# Reshaping a nanobody against a DUF4224 protein

The target is a small DUF4224 domain-containing protein from Xanthomonadales. Its site is mostly helical, with leucine, methionine and tryptophan side chains among charged and polar ones.

Target sequence: MSALLTPDDLQALTHKRQPAAQIRELRRMGLQPIVRADGTPAITWDAVNARMQGQAAKPRPQLNLRAFQKAG

Starting nanobody: EVQLVESGGGLVQPGGSLRLSCAASGYTSSIVITGWYRQAPGKGREFVAAILSRGSTDYADSVKGRFTISRDNSKNTVYLQMNSLRAEDTAVYYCAAWPRRYLGGAYWGQGTQVTVSS

Folding the sequences together gives this model.
């Protein structure tokens, strides 16, 4: 079952304290937070983990951008 | 620029335990999430557990209470302690790490086989 990331989790993930900055960083990471009425981001562990799992399908050699896992 | 190497897989009887290790090297200070995923033959890859750089954790319901993810920052290593193993835990287990500034994808290890069989 998926919980929301806490404020501490969001700071750890984004390295930002301000909600607007956190939202920008989450989007740059390929996540789509829900923006609450007070401007704070809401995102679940399920959404974060799904993003990581989805990235496993991306072709790493195509990008060779310093990041992908493959032998060689 | 981050390399991940899994180890600790093997053959174990039901009810047994294994500890998987995911050793990271390279520019590891960029990593904000490390997680374990698994894939059984003929099935899709599924989430097992994740740990944030500040130690907050999350688990799939199917492993909660049996598996524990942890991190040793001095060794740049994330562990998955697997207890009370069942046949349905049989899979290749992959370690993945997500750097904050790399927008194109996570780093993945090559996987380690865990087989739970009588």
């Amino acid at each position: 079952m998926s919980a929301l990331l806490t404020p501490d989790d969001l700071q750890a993930l984004t390295h930002k304290r301000q909600p607007a900055a956190q939202i920008r960083e989450l989007r740059r990471m390929g996540l789509q937070p829900i923006v609450r009425a007070d401007g704070t981001p809401a995102i679940t562990w399920d959404a974060v983990n799904a993003r990581m799992q989805g990235q496993a399908a991306k072709p790493r050699p195509q990008l060779n951008l310093r990041a992908f896992q493959k032998a060689g | 620029e981050v390399q991940l190497v899994e180890s600790g897989g093997g053959l174990v009887q039901p009810g047994g335990s294994l500890r998987l290790s995911c050793a990271a090297s390279g520019y590891t200070s960029s990593i904000v999430i490390t997680g374990w995923y698994r894939q059984a033959p003929g099935k899709g890859r599924e989430f097992v557990a994740a740990i944030l750089s500040r130690g907050s954790t999350d688990y799939a319901d199917s492993v909660k209470g049996r598996f524990t993810i942890s991190r040793d920052n001095s060794k740049n290593t994330v562990y998955l302690q697997m207890n009370s193993l069942r046949a349905e835990d049989t899979a290749v287990y992959y370690c993945a790490a997500w750097p904050r500034r790399y927008l194109g994808g996570a780093y993945w290890g090559q996987g380690t086989q865990v087989t739970v069989s009588s």

All structures and binding effects here come from computational prediction, not measurement. Numbering is sequential along each chain, not an antibody scheme. Target residues are always marked as such; the rest are the nanobody's. Each round modifies the parent, the best design so far.

## Round 1: threonine in place of Arg54

Arg54, in CDR2, rests against target Ala12. Predicted recognition is about the same in the variant, so the parent stays. Thr54 hydrogen-bonds to target Asp9, but Arg100 loses its bond to target His15, perhaps cancelling the gain.

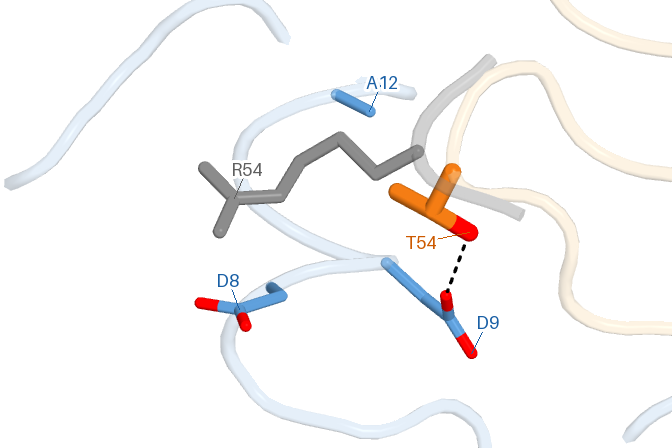
Threonine (orange) in place of Arg54 (gray), with target Asp8, Asp9 and Ala12 (blue). Each close-up shows one of several predicted models, with close polar atoms joined by dashes; some don't hold up in repeat predictions, and the text doesn't count them.

## Round 2: proline in place of Ser56, lysine of Arg100, asparagine of Tyr107

Ser56 in CDR2 hydrogen-bonds to target Asp9, and Arg100 in CDR3 to target His15; Tyr107 has no steady partner. The modelled interface is likely worse than the parent's. No reliable pose emerges, so disruption of those bonds is only a possible explanation.

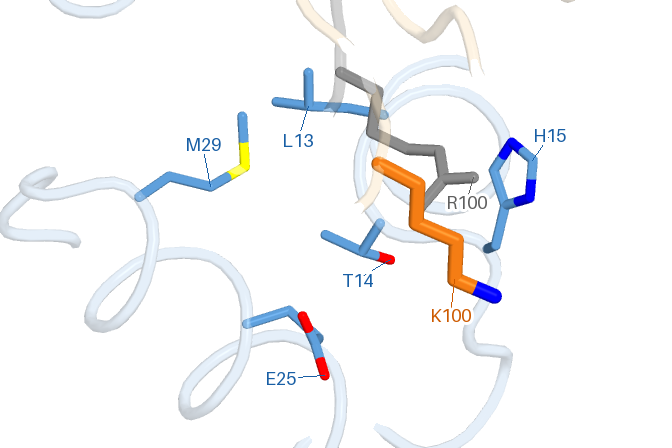
Lysine in place of Arg100, with target Leu13, Thr14 and His15.

## Round 3: valine in place of Leu52, asparagine of Gly105, valine of Ala106

Leu52 in CDR2 lies against target Asp9 and Trp45. In CDR3, Gly105 grazes target Gln55, to which the Ala106 backbone hydrogen-bonds. Predicted affinity stands above the parent's, and all three substitutions carry forward.

The pose shifts. Val52 keeps both partners, Val106 meets target Met52, and the Gly104 backbone bonds to target Arg51, while framework Tyr37 and Arg45 lose hydrogen bonds. The new seating may help, but no substitution can take individual credit.

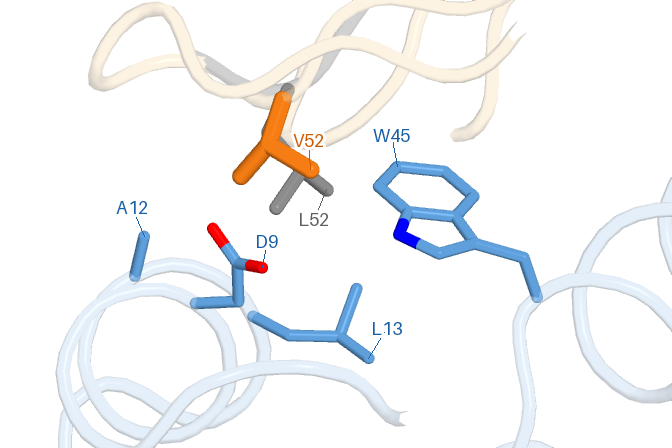
Valine in place of Leu52, with target Asp9 and Trp45.

## Round 4: threonine in place of Arg54

Arg54 now only brushes target Ala12. With threonine, the complex is predicted to be far more stable, and this becomes the parent. Thr54 packs against target Asp8 and hydrogen-bonds to target Asp9, while Arg100 gains target Leu13. A short hydroxyl side chain seems to suit this acidic patch, though round 1 shows that the benefit depends on context.

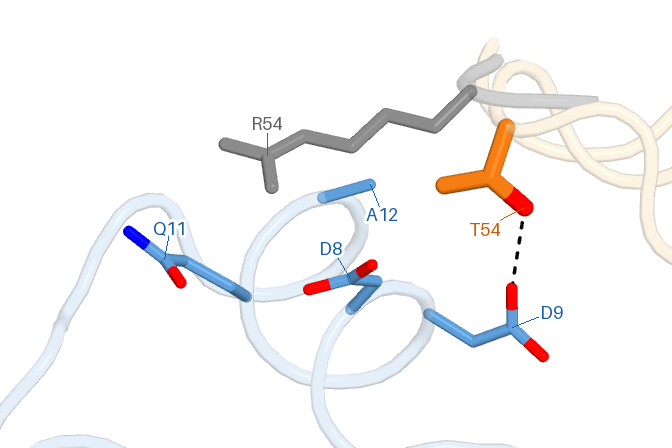
Threonine in place of Arg54, with target Asp8, Asp9, Gln11 and Ala12.

## Round 5: leucine in place of Ile31 and Ile33, asparagine of Asp58

In CDR1, Ile31 has no steady partner and Ile33 spans target Leu13 and Met52. Asp58 in CDR2 touches target Trp45. Predicted binding is impaired.

Asn58 adds a hydrogen bond to target Asn49, but Leu33 trades target Leu13 for target Trp45. Arg100 also leaves that leucine and Gly104 loses its bond, possibly outweighing the recovered framework hydrogen bonds.

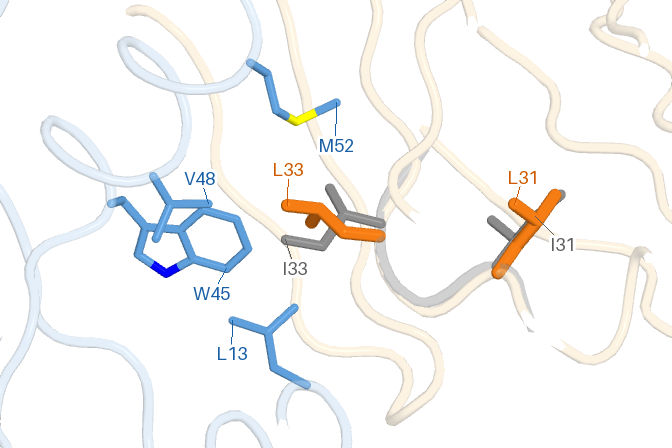
Leucine in place of Ile31 and Ile33, with target Leu13, Trp45 and Met52.

## Round 6: valine in place of Ile33, histidine of Arg100, glycine of Asn105

Ile33 bridges target Leu13 and Met52, Arg100 runs along target Leu13 to His15, and Asn105 grazes target Gln55. With these substitutions, binding is expected to weaken. Val33 and His100 both miss target Leu13, and the hydrogen bond to target His15 goes, suggesting that the shorter side chains lack reach.

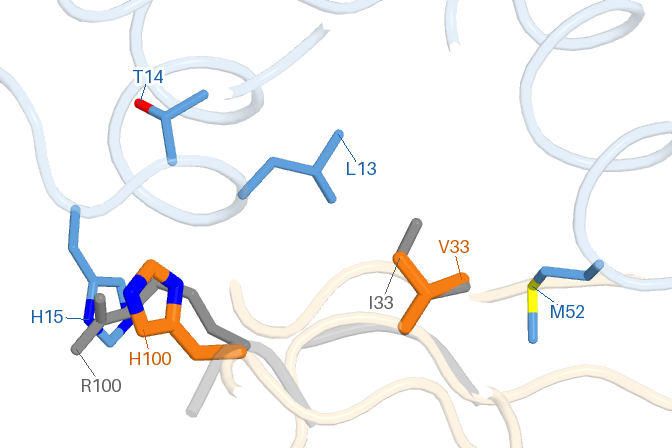
Histidine in place of Arg100 and valine of Ile33, with target Leu13, His15 and Met52, the parent overlaid on the new pose.

## Round 7: glutamine in place of Gly35 and Thr54, leucine of Arg100

Gly35 in CDR1 scarcely reaches target Met52; Thr54 and Arg100 hydrogen-bond to target Asp9 and His15, respectively. Predicted recognition is far poorer. There is no dependable pose to inspect, but crowding at position 35 and lost polar contacts are plausible causes.

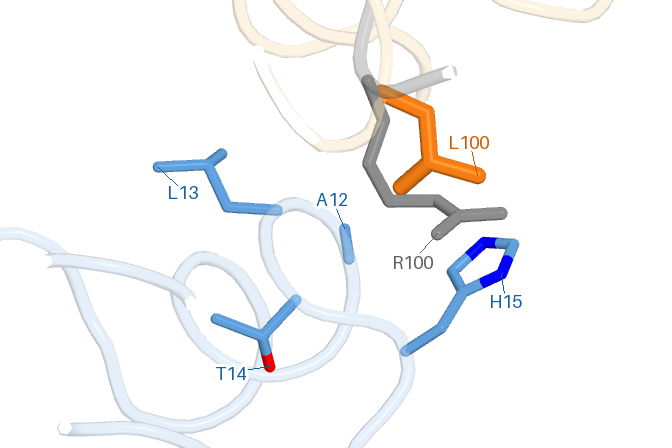
Leucine in place of Arg100, with target Leu13, Thr14 and His15, overlaid on the parent's pose.

## Round 8: glycine in place of Asn105

Asn105 makes only glancing contact with target Gln55. The computed interface is likely far worse than the parent's. Gly105 grazes the same residue, but neighbouring Gly104 loses its backbone bond to target Arg51. Added flexibility may unsettle the loop in this particular parent.

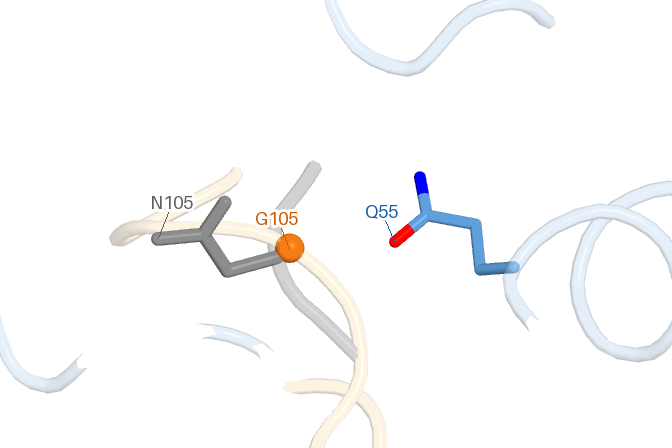
Glycine in place of Asn105, with target Gln55, the parent overlaid on the new pose.

## Round 9: valine in place of Ile33 and Leu103, phenylalanine of Asn105

Ile33 touches target Leu13 and Met52, Leu103 in CDR3 leans on target Arg28, and Asn105 skims target Gln55. Predicted affinity falls far below the parent's. Phe105 finds target Lys58, but Val33 loses target Leu13, Val103 has no steady contact, and the Gly104 bond disappears. Both valines may be too short.

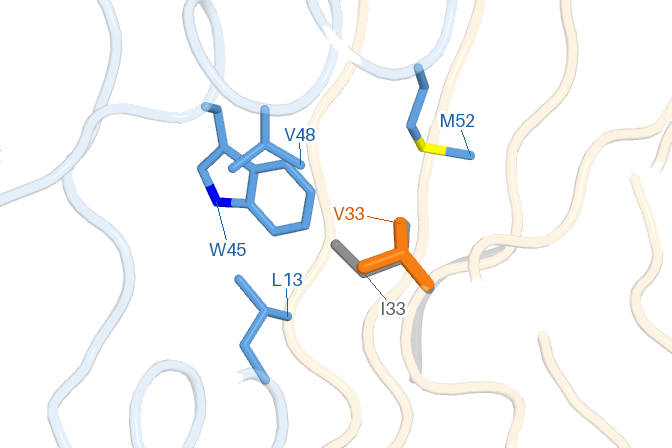
Valine in place of Ile33, with target Leu13 and Met52, the parent overlaid on the new pose.

## Round 10: asparagine in place of Asp58, glycine of Asn105, alanine of Val106

Asp58 rests on target Trp45, Asn105 brushes target Gln55, and Val106 contacts target Met52 and Gln55. The modelled complex is more stable, and this becomes the parent, with CDR3 back at its starting sequence.

Asn58 keeps target Trp45 and Ala106 keeps target Met52. Val32, Ile33 and Tyr37 gain packing against target Ala12, Trp45 and Asn49, respectively, although the Gly104 bond goes. Removing a negative charge, which lies near target Asp46 in the starting model, may help. That is not isolated, however, and both Asn58 and Gly105 also appear in poorer variants.

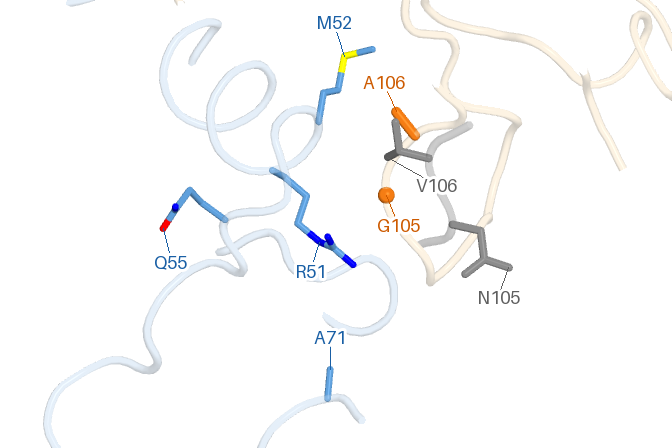
Alanine in place of Val106 and glycine of Asn105, with target Arg51, Met52 and Gln55.

## Round 11: leucine in place of Ile33, valine of Thr34, glycine of Leu103

Ile33 now touches target Leu13, Trp45 and Met52; adjacent Thr34 has no steady partner. Leu103 covers target Arg28 and Met29, its backbone bonding to target Arg51. Predicted binding is severely impaired. Leu33 misses target Leu13, Gly103 disengages, and Arg101 leaves target Leu13 to His15, suggesting that lost packing loosens CDR3 more widely.

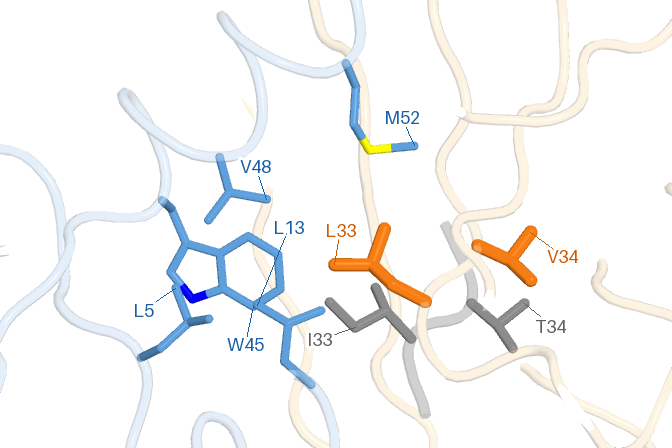
Leucine in place of Ile33 and valine of Thr34, with target Leu13, Trp45 and Met52.

## Round 12: arginine in place of Thr54 and Trp98, aspartate of Arg101

Thr54 bonds to target Asp9. In CDR3, Trp98 sits among target Met29, Leu31, Val48, Arg51 and Met52, and Arg101 forms a salt bridge with target Glu25. Binding is expected to weaken sharply.

The pose shifts, Arg54 touches only target Ala12, and Asp101 disengages. Arg98 hydrogen-bonds to the target Met29 backbone but packs less widely and approaches target Arg51. Both CDR3 charges probably suit their surroundings poorly.

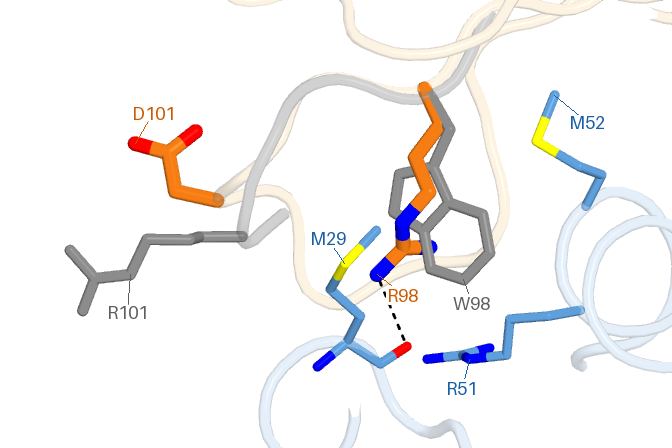
Arginine in place of Trp98 and aspartate of Arg101, with target Met29, Arg51 and Met52, the parent overlaid on the new pose.

## Round 13: valine in place of Thr54, glutamate of Ser56, leucine of Pro99

Thr54 and Ser56 both hydrogen-bond to target Asp9, while Pro99 in CDR3 grazes target Met29. Predicted recognition is much poorer. The pose is uncertain, but removing both hydroxyls and adding a carboxylate beside an acidic patch is a plausible cause.

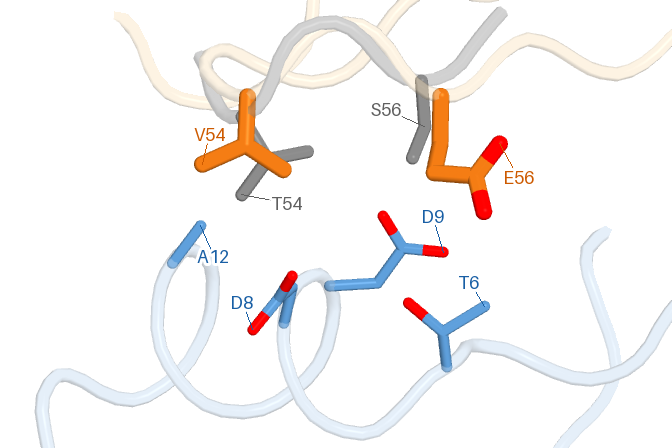
Valine in place of Thr54 and glutamate of Ser56, with target Asp8 and Asp9.

## Round 14: leucine in place of Ile33, aspartate of Ser53, alanine of Gly105

Ile33 contacts target Leu13, Trp45 and Met52; Ser53 in CDR2 skims target Ala12, and Gly105 target Arg51. The modelled interface is likely much worse than the parent's. Without a reliable pose, contacts cannot explain this, though Asp53 might be repelled by the target's aspartates.

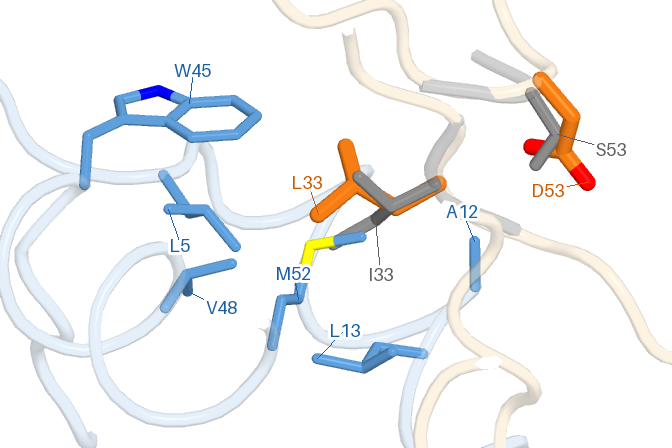
Leucine in place of Ile33 and aspartate of Ser53, with target Ala12, Leu13 and Trp45, overlaid on the parent's pose.

## Round 15: isoleucine in place of Pro99, leucine of Gly104, glutamate of Gly105

Pro99 lightly touches target Met29, and both glycines brush target Arg51. Computed affinity stands far below the parent's. Leu104 reaches target Leu13 and Met29, but Ile33 loses target Leu13 and Met52, and Trp98 loses target Met29. The leucine appears to displace existing packing.

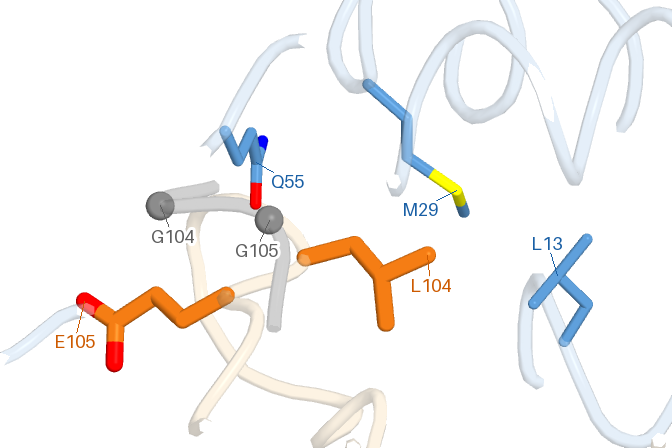
Leucine in place of Gly104 and glutamate of Gly105, with target Leu13, Met29 and Gln55, the parent overlaid on the new pose.

## Round 16: isoleucine in place of Ala97, leucine of Arg101, tyrosine of Gly105

In CDR3, Ala97 grazes target Met52 and Gly105 target Arg51. Arg101 pairs with target Glu25 and bonds backbone to backbone with target Leu13. The predicted complex is far less stable. Tyr105 reaches target Lys58 and Ile97 gains nothing, while Leu101 loses all steady contact. Leucine cannot form the salt bridge, which probably contributes.

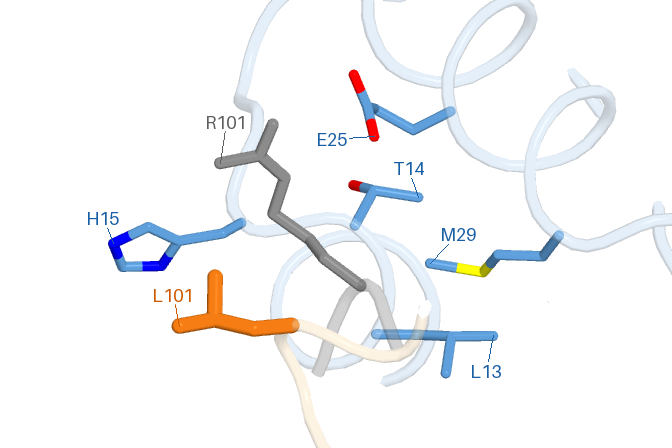
Leucine in place of Arg101, with target Leu13, His15 and Glu25.

## Round 17: leucine in place of Ile31

Ile31 in CDR1 makes no steady target contact. Predicted binding is greatly impaired. Leu31 makes none either, yet Ile33, Tyr37 and Leu103 lose packing against target Trp45, Asn49 and Met29, respectively. The effect looks indirect, perhaps through the shape of CDR1.

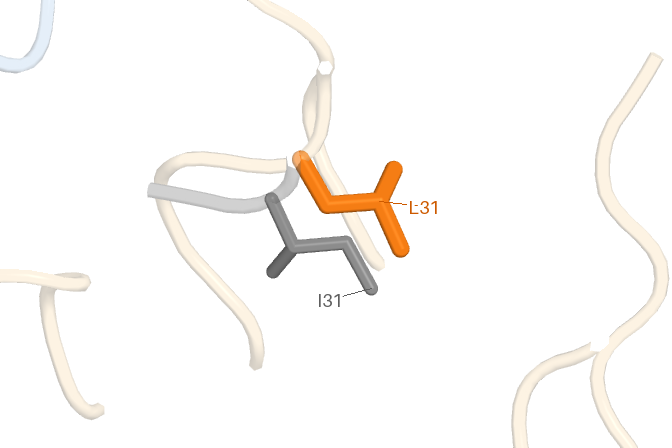
Leucine in place of Ile31, with no target residue near enough to show.

## What this target wants from a binder

The best design comes from round 10 and is predicted, with a confidently modelled interface, to bind far better than the start. It differs only in CDR2, with valine in place of Leu52, threonine of Arg54 and asparagine of Asp58.

Final sequence: EVQLVESGGGLVQPGGSLRLSCAASGYTSSIVITGWYRQAPGKGREFVAAIVSTGSTNYADSVKGRFTISRDNSKNTVYLQMNSLRAEDTAVYYCAAWPRRYLGGAYWGQGTQVTVSS

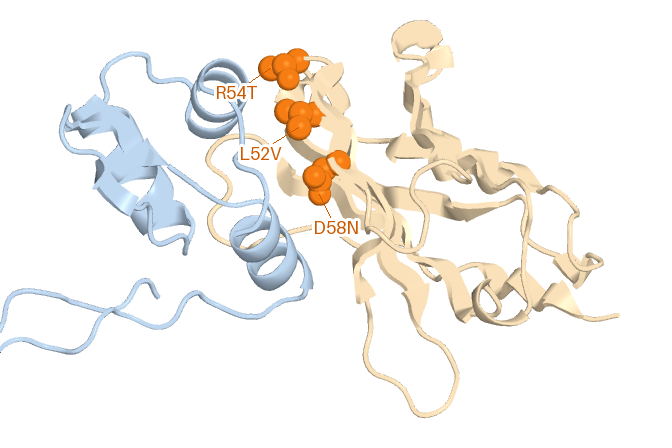
The final complex, target pale blue and nanobody pale orange, with substituted side chains as orange spheres.

The predictions favor a hydrophobic centre: isoleucine at 33 spanning target Leu13, Trp45 and Met52, tryptophan at 98 against the patch around target Met29, and leucine at 103 reaching target Arg28. Compact Val52 and neutral Asn58 lie against target Trp45, while framework Tyr37, Phe47 and Trp108 cover the target helix from Asn49 to Gln53.

Around that centre, they favor small hydroxyl side chains at 54 and 56 for target Asp9, arginine at 100 against target His15, and arginine at 101 for target Glu25.

They disfavor combinations that shorten the central side chains, add acid near target Asp9, put charge at 98 or add bulk at 104. Ile31 seems worth keeping despite its lack of steady contact, and the effects at 54 and 105 depend on the rest of the design.